# Interface mutations in a minibinder against an ORF2/G2P domain protein

An arginine on a target helix meets both acidic and basic side chains of the 94-residue minibinder examined here. The target is a replication-associated protein ORF2/G2P domain-containing protein. All structures are computed, and every statement about binding is a prediction from those models rather than a measurement.

Target sequence: MGRTFMREKKVDCGQYREADIIPRTEKADKAAKGKRGKRKKVTVPKQKDLNEKNAKRYLVQLGNGNFGIGDLHVSCTYDKDHLPGSIEEAEKIVNNYLRRIAYRRGKLGLDPLKYIIVTEYKFDKEGQMIKRVHHHIIMNGGLSRDDVELMWTAERINWNKAQNDPQYRAGIKQMGWANADRIQTNENGIEALCKYIVKDPQGKKRWSSSRNLVRPVELPNADYKYTKKQIEKLAKSDDCGKEFFKKQFPGYDIVSVEPVYYEETGWHIYLKMWKKPDKKAGKKKGGKKK

Starting binder sequence: MSEKEKVFGSKPKLSEPTFNYLARLTKRAADSEEDLEFLYNMLKKMGLIKISFEEFKKKYEKIKNIKVSPEELFKLLLKPLLSFGEYMKIVFGI

That arginine, target Arg145, forms salt bridges with binder Asp31 and Asp35. Binder Arg28 lies against it while pairing with target Asp146 and Glu149, and target Arg182 engages binder Ser32, Glu34 and Asp35. Elsewhere, binder Thr18, Tyr21, Met42, Lys45 and Met46 cover a helical stretch of the target from Gln163 to Ala170. Each design is made from, and compared with, the best so far, called the working design.

## Lys59Leu

With Lys59Leu on the binder, predicted affinity increases relative to the starting design. Position 59 lies in helix 4, where neither side chain keeps a stable contact with the target, so the contacts do not explain the gain. The mutation is carried forward.

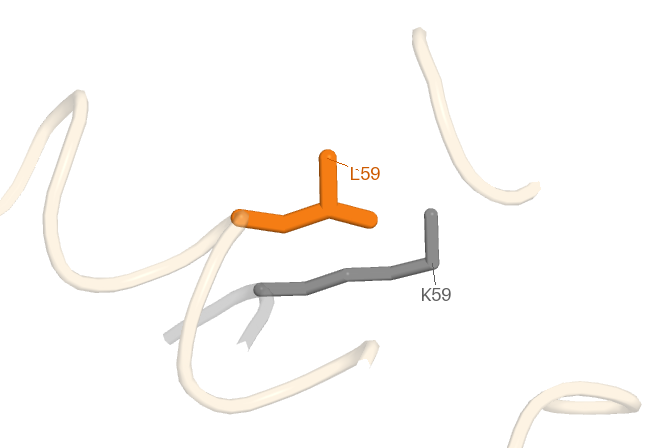
Lys59Leu, with the old side chain gray and the new one orange; target residues, blue in the close-ups, are too distant to appear here. Throughout, dashed lines are the polar contacts of just the one model drawn; the description keeps to bonds found in a majority of the models.

## Phe38Tyr

The Phe38Tyr variant is predicted to leave the binder far less able to bind the target. Phe38, in helix 3, rests against target Asp146, whereas the tyrosine variant cannot be placed reliably on the target. The added hydroxyl may be hard to accommodate or costly to bury. Phe38 stays.

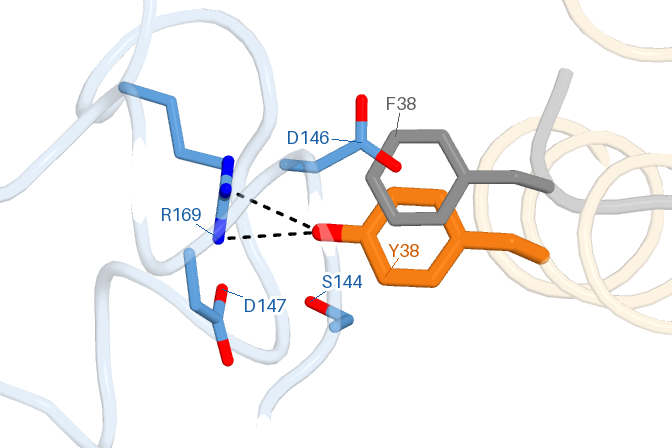
Phe38Tyr with target Ser144, Asp146, Asp147 and Arg169.

## Glu34Tyr

For Glu34Tyr, the prediction is much worse binding. Glu34, in helix 3, forms a salt bridge with target Arg182, and the variant has no dependable binding geometry. A neutral ring cannot replace the charge pairing of a carboxylate, which plausibly accounts for the loss. The mutation is dropped.

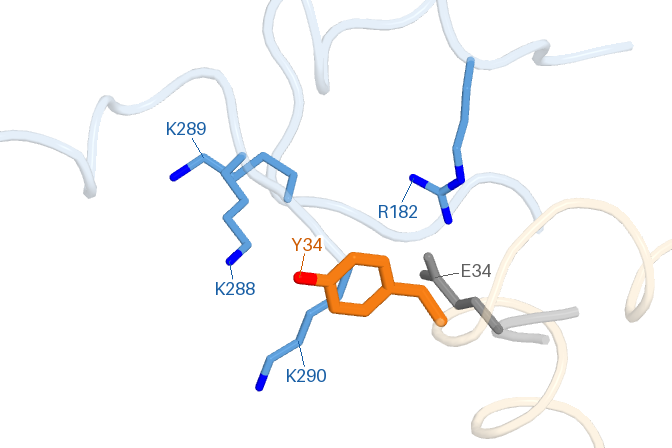
Glu34Tyr with target Arg182, Lys288, Lys289 and Lys290.

## Tyr21His

With Tyr21His, modelled affinity falls far below that of the working design. Tyr21, in helix 2, lies against target Arg169 and Ala170 and hydrogen bonds to the arginine. Histidine keeps the packing but loses that bond, probably because it lacks tyrosine's reach. A hydrogen bond gained between binder Lys45 and the backbone of target Gln163 does not compensate, and Tyr21 is retained.

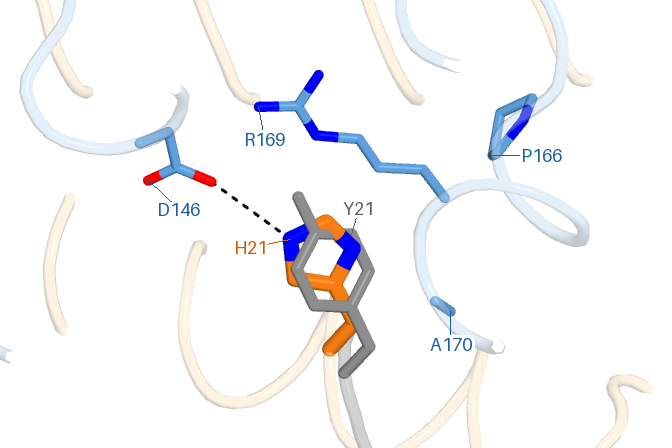
Tyr21His with target Asp146, Pro166, Arg169 and Ala170.

## Pro17Leu

Pro17Leu is expected to leave the binder about as able to bind as before. Proline and leucine at this helix 2 position both only graze target Ala170, so the larger side chain apparently finds little extra surface to cover. The working design is unchanged.

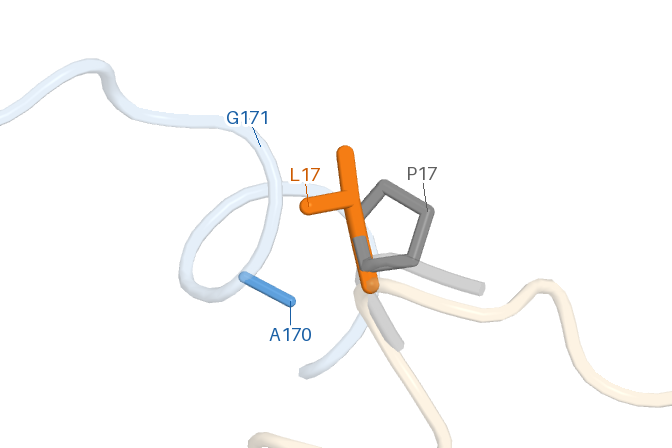
Pro17Leu with target Ala170 and Gly171.

## Asp35Glu

The prediction for Asp35Glu is much weaker binding. Asp35, in helix 3, pairs with target Arg145 and Arg182 while lying near the like charge of target Asp146. Glutamate keeps the salt bridges, rests against Arg145 and avoids that like charge, and binder Lys45 gains a hydrogen bond to the target Gln163 backbone. However, binder Ser32 loses its hydrogen bond to Arg182, suggesting that the extra methylene disturbs a closely fitted polar network. Asp35 stays.

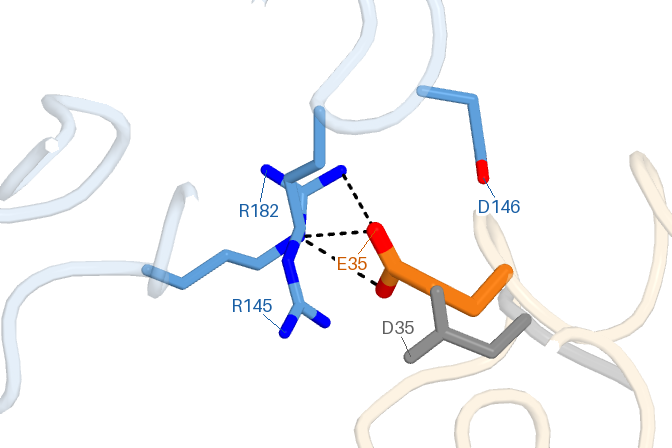
Asp35Glu with target Arg145, Asp146 and Arg182.

## Glu34Ala

With Glu34Ala, computed affinity decreases sharply relative to the working design. Alanine scarcely reaches target Arg182, so the salt bridge disappears, and a new contact between binder Phe38 and target Ser144 does not make up for it. Both a small and a large neutral replacement fare poorly, which points to the missing charge as the cause. Glu34 is kept.

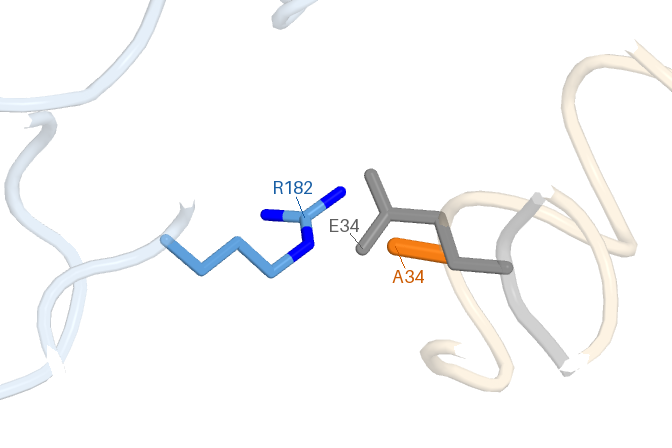
Glu34Ala with target Arg182.

## Thr18Leu

The Thr18Leu variant is predicted to leave the binder better able to bind the target. Thr18, in helix 2, contacts target Gln167, whereas leucine also extends over Pro166 and Ala170. The proline ring and alanine methyl offer a nonpolar surface, which a larger aliphatic side chain probably buries more effectively. Leu18 joins Leu59 in the working design.

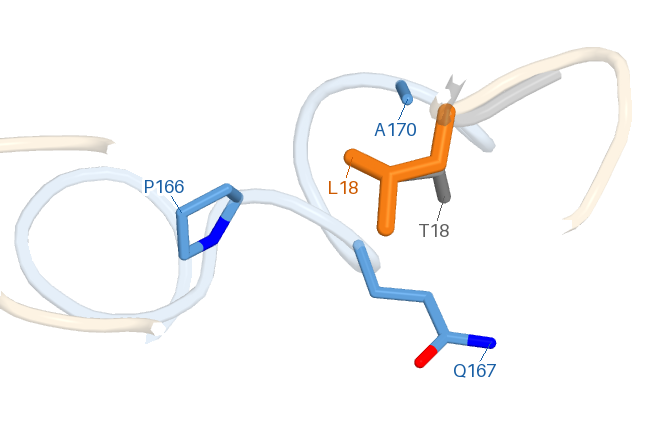
Thr18Leu with target Pro166, Gln167 and Ala170.

## Met46Tyr

For Met46Tyr, much worse binding is expected. Met46, in helix 3, sits against target Pro166, and the variant yields no trustworthy model of the complex. In these surroundings, a rigid ring may be unable to reproduce the fit of flexible methionine. The mutation is not adopted.

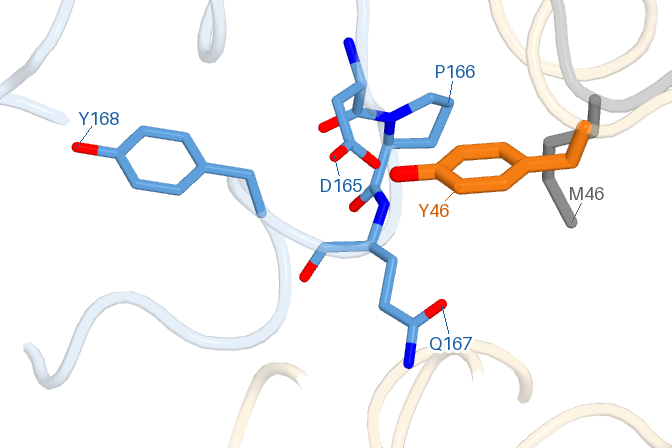
Met46Tyr, overlaid on the earlier design's pose, with target Asp165, Pro166, Gln167 and Tyr168.

## Arg28Met + Met42Phe

With Arg28Met + Met42Phe, predicted affinity drops steeply relative to the working design. Arg28, in helix 2, forms salt bridges with target Asp146 and Glu149, and Met42, in helix 3, contacts target Pro166. The variant's position on the target is uncertain. Methionine at 28 would remove the like charge beside target Arg145 but forfeit the salt bridges, while phenylalanine at 42 might crowd the proline. Their effects cannot be separated, and neither is kept.

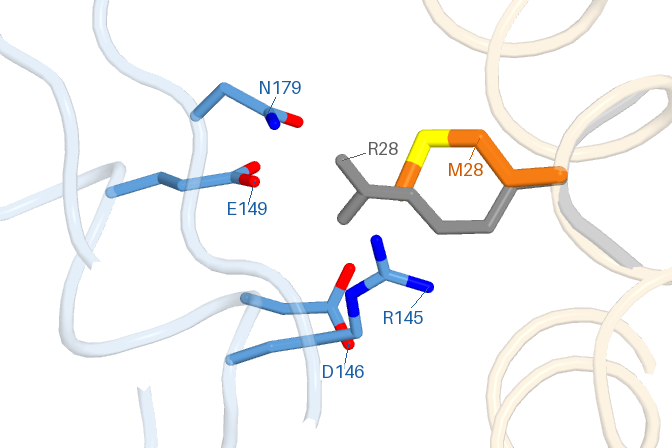
Arg28Met, overlaid on the earlier design's pose, with target Arg145, Asp146, Glu149 and Asn179.

## Leu22Phe

Leu22Phe is predicted to leave the binder roughly as able to bind the target. Leu22, in helix 2, has no lasting target contact, whereas phenylalanine reaches target Pro166, which binder Lys45 now also touches. The added contacts bring no evident benefit, and the working design stays as it is.

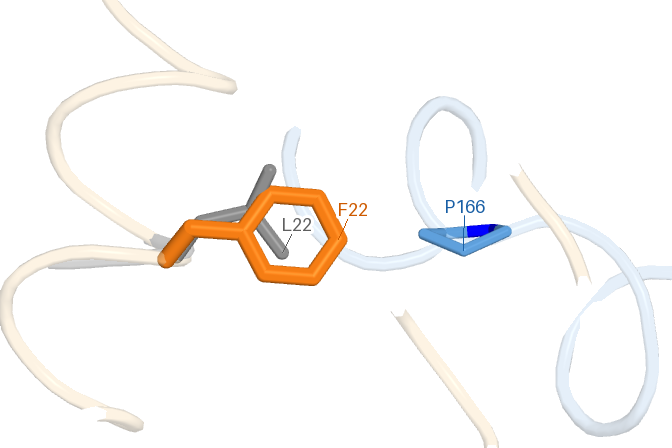
Leu22Phe with target Pro166.

## Leu18Asn

The computed outcome for Leu18Asn is much worse binding. Leucine covers target Pro166, Gln167 and Ala170, but no convincing arrangement emerges with asparagine. A polar amide probably suits this patch less well than leucine, or even the original threonine with its methyl group. Leu18 remains.

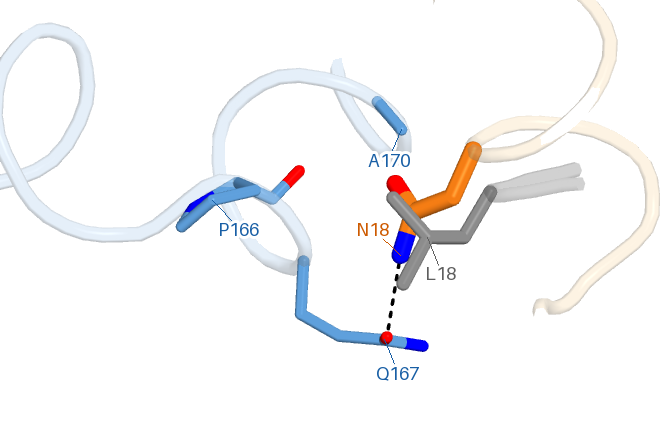
Leu18Asn with target Pro166, Gln167 and Ala170.

## Leu22Phe + Ser69Gly

With Leu22Phe + Ser69Gly, modelled affinity approximately matches the working design. Binder Phe22 and Lys45 again gain contact with target Pro166, while loop position 69 makes no persistent target contact as either residue. The result resembles Leu22Phe alone, suggesting that the glycine contributes little. The pair is set aside.

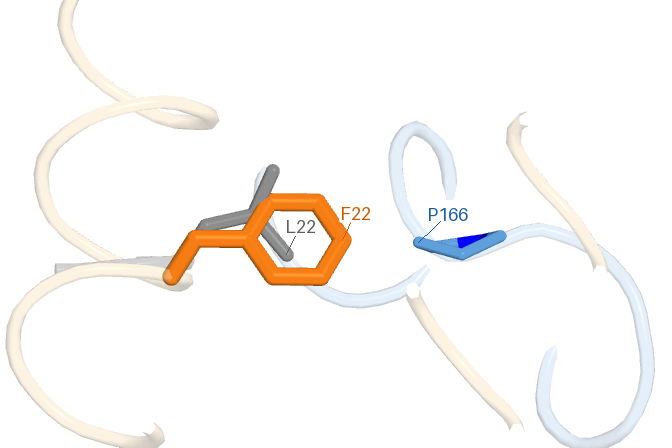
Leu22Phe in the Leu22Phe + Ser69Gly design, with target Pro166.

## Lys11Gly

The Lys11Gly variant is expected to bind about as well as the working design. Neither lysine nor glycine at this loop position steadily engages the target, which is consistent with the lost charge and added flexibility having little effect. Lys11 stays.

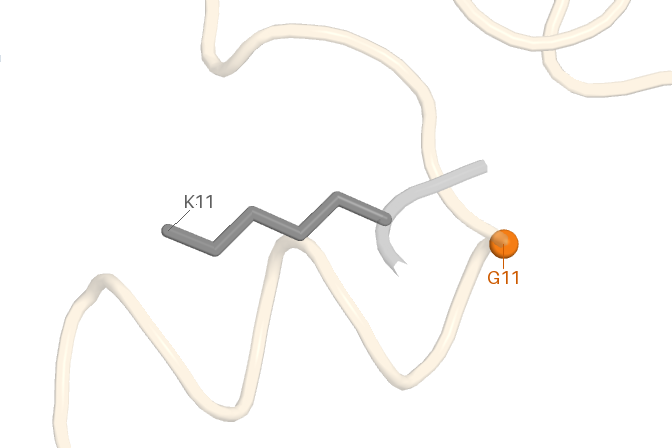
Lys11Gly, with the old binder overlaid on the new pose and no target residue near enough to draw.

## Lys45Ser

For Lys45Ser, the prediction is essentially no change in binding. Lys45, in helix 3, lies against target Gln163 and Asn164 and hydrogen bonds to the latter. Serine loses the Gln163 contact but still touches Asn164 and bonds to its backbone, while binder Tyr21 gains contact with target Pro166. These exchanges appear to balance, and the mutation is not carried forward.

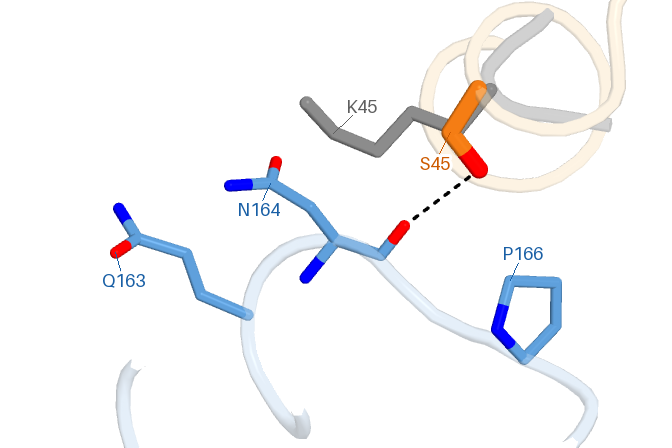
Lys45Ser with target Gln163, Asn164 and Pro166.

## Leu22Phe + Met46Tyr

With Leu22Phe + Met46Tyr, predicted affinity increases relative to the working design. Phe22 gains contact with target Pro166, while Tyr46 gives up methionine's packing there and only brushes target Pro166 and Gln167.

On this same working design, Leu22Phe alone is neutral and Met46Tyr alone is strongly unfavorable, so the gain belongs to the combination. Phenylalanine may take over coverage of the proline and let tyrosine settle at the edge of the interface, although the contacts do not establish why this is an improvement. Both mutations are kept.

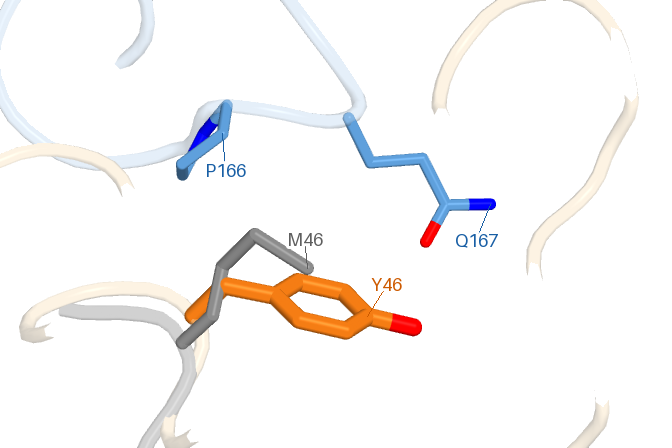
Met46Tyr in the Leu22Phe + Met46Tyr design, with target Pro166 and Gln167.

## The resulting design

The best design overall carries Thr18Leu + Leu22Phe + Met46Tyr + Lys59Leu. It is predicted to bind far better than the starting design, and its interface is modelled with confidence. The original salt bridges persist, and binder Arg24 also pairs with target Glu149.

Final binder sequence: MSEKEKVFGSKPKLSEPLFNYFARLTKRAADSEEDLEFLYNMLKKYGLIKISFEEFKKLYEKIKNIKVSPEELFKLLLKPLLSFGEYMKIVFGI

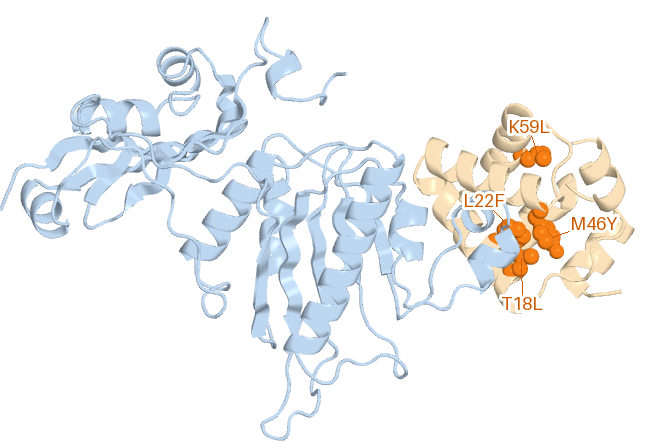
The whole final complex, with the target pale blue, the binder pale orange and the side chains that differ from the start as orange spheres.

## What the target asks of a binder

The predictions favor a binder whose helices 2 and 3 match a charged patch and cover a nonpolar one. At the charged patch, binder Asp31, Glu34 and Asp35 face the target's Arg145 and Arg182, supported by Ser32 from the intervening loop. Binder Arg24 and Arg28 supply the opposite charge at target Glu149, with Arg28 also reaching Asp146. Position 34 appears to need an acid, position 35 the short reach of aspartate, and position 38 phenylalanine rather than tyrosine.

Around target Pro166 and Ala170, the models favor an aliphatic leucine at binder position 18 and a tyrosine at 21 that can hydrogen bond to target Arg169. Binder Met42 and Phe22 cover the proline, with Phe22 bringing a gain only alongside Tyr46. Position 45 accepts lysine or serine, each bonding to target Asn164. The mutations tried at binder positions 11, 17 and 69 make little difference, while Leu59 is favored without any stable target contact.

The predictions argue against neutralizing binder Glu34, lengthening Asp35, adding a hydroxyl to Phe38, shortening Tyr21 to histidine or placing an amide at position 18. They also disfavor Arg28Met + Met42Phe as a pair, and Tyr46 without Phe22.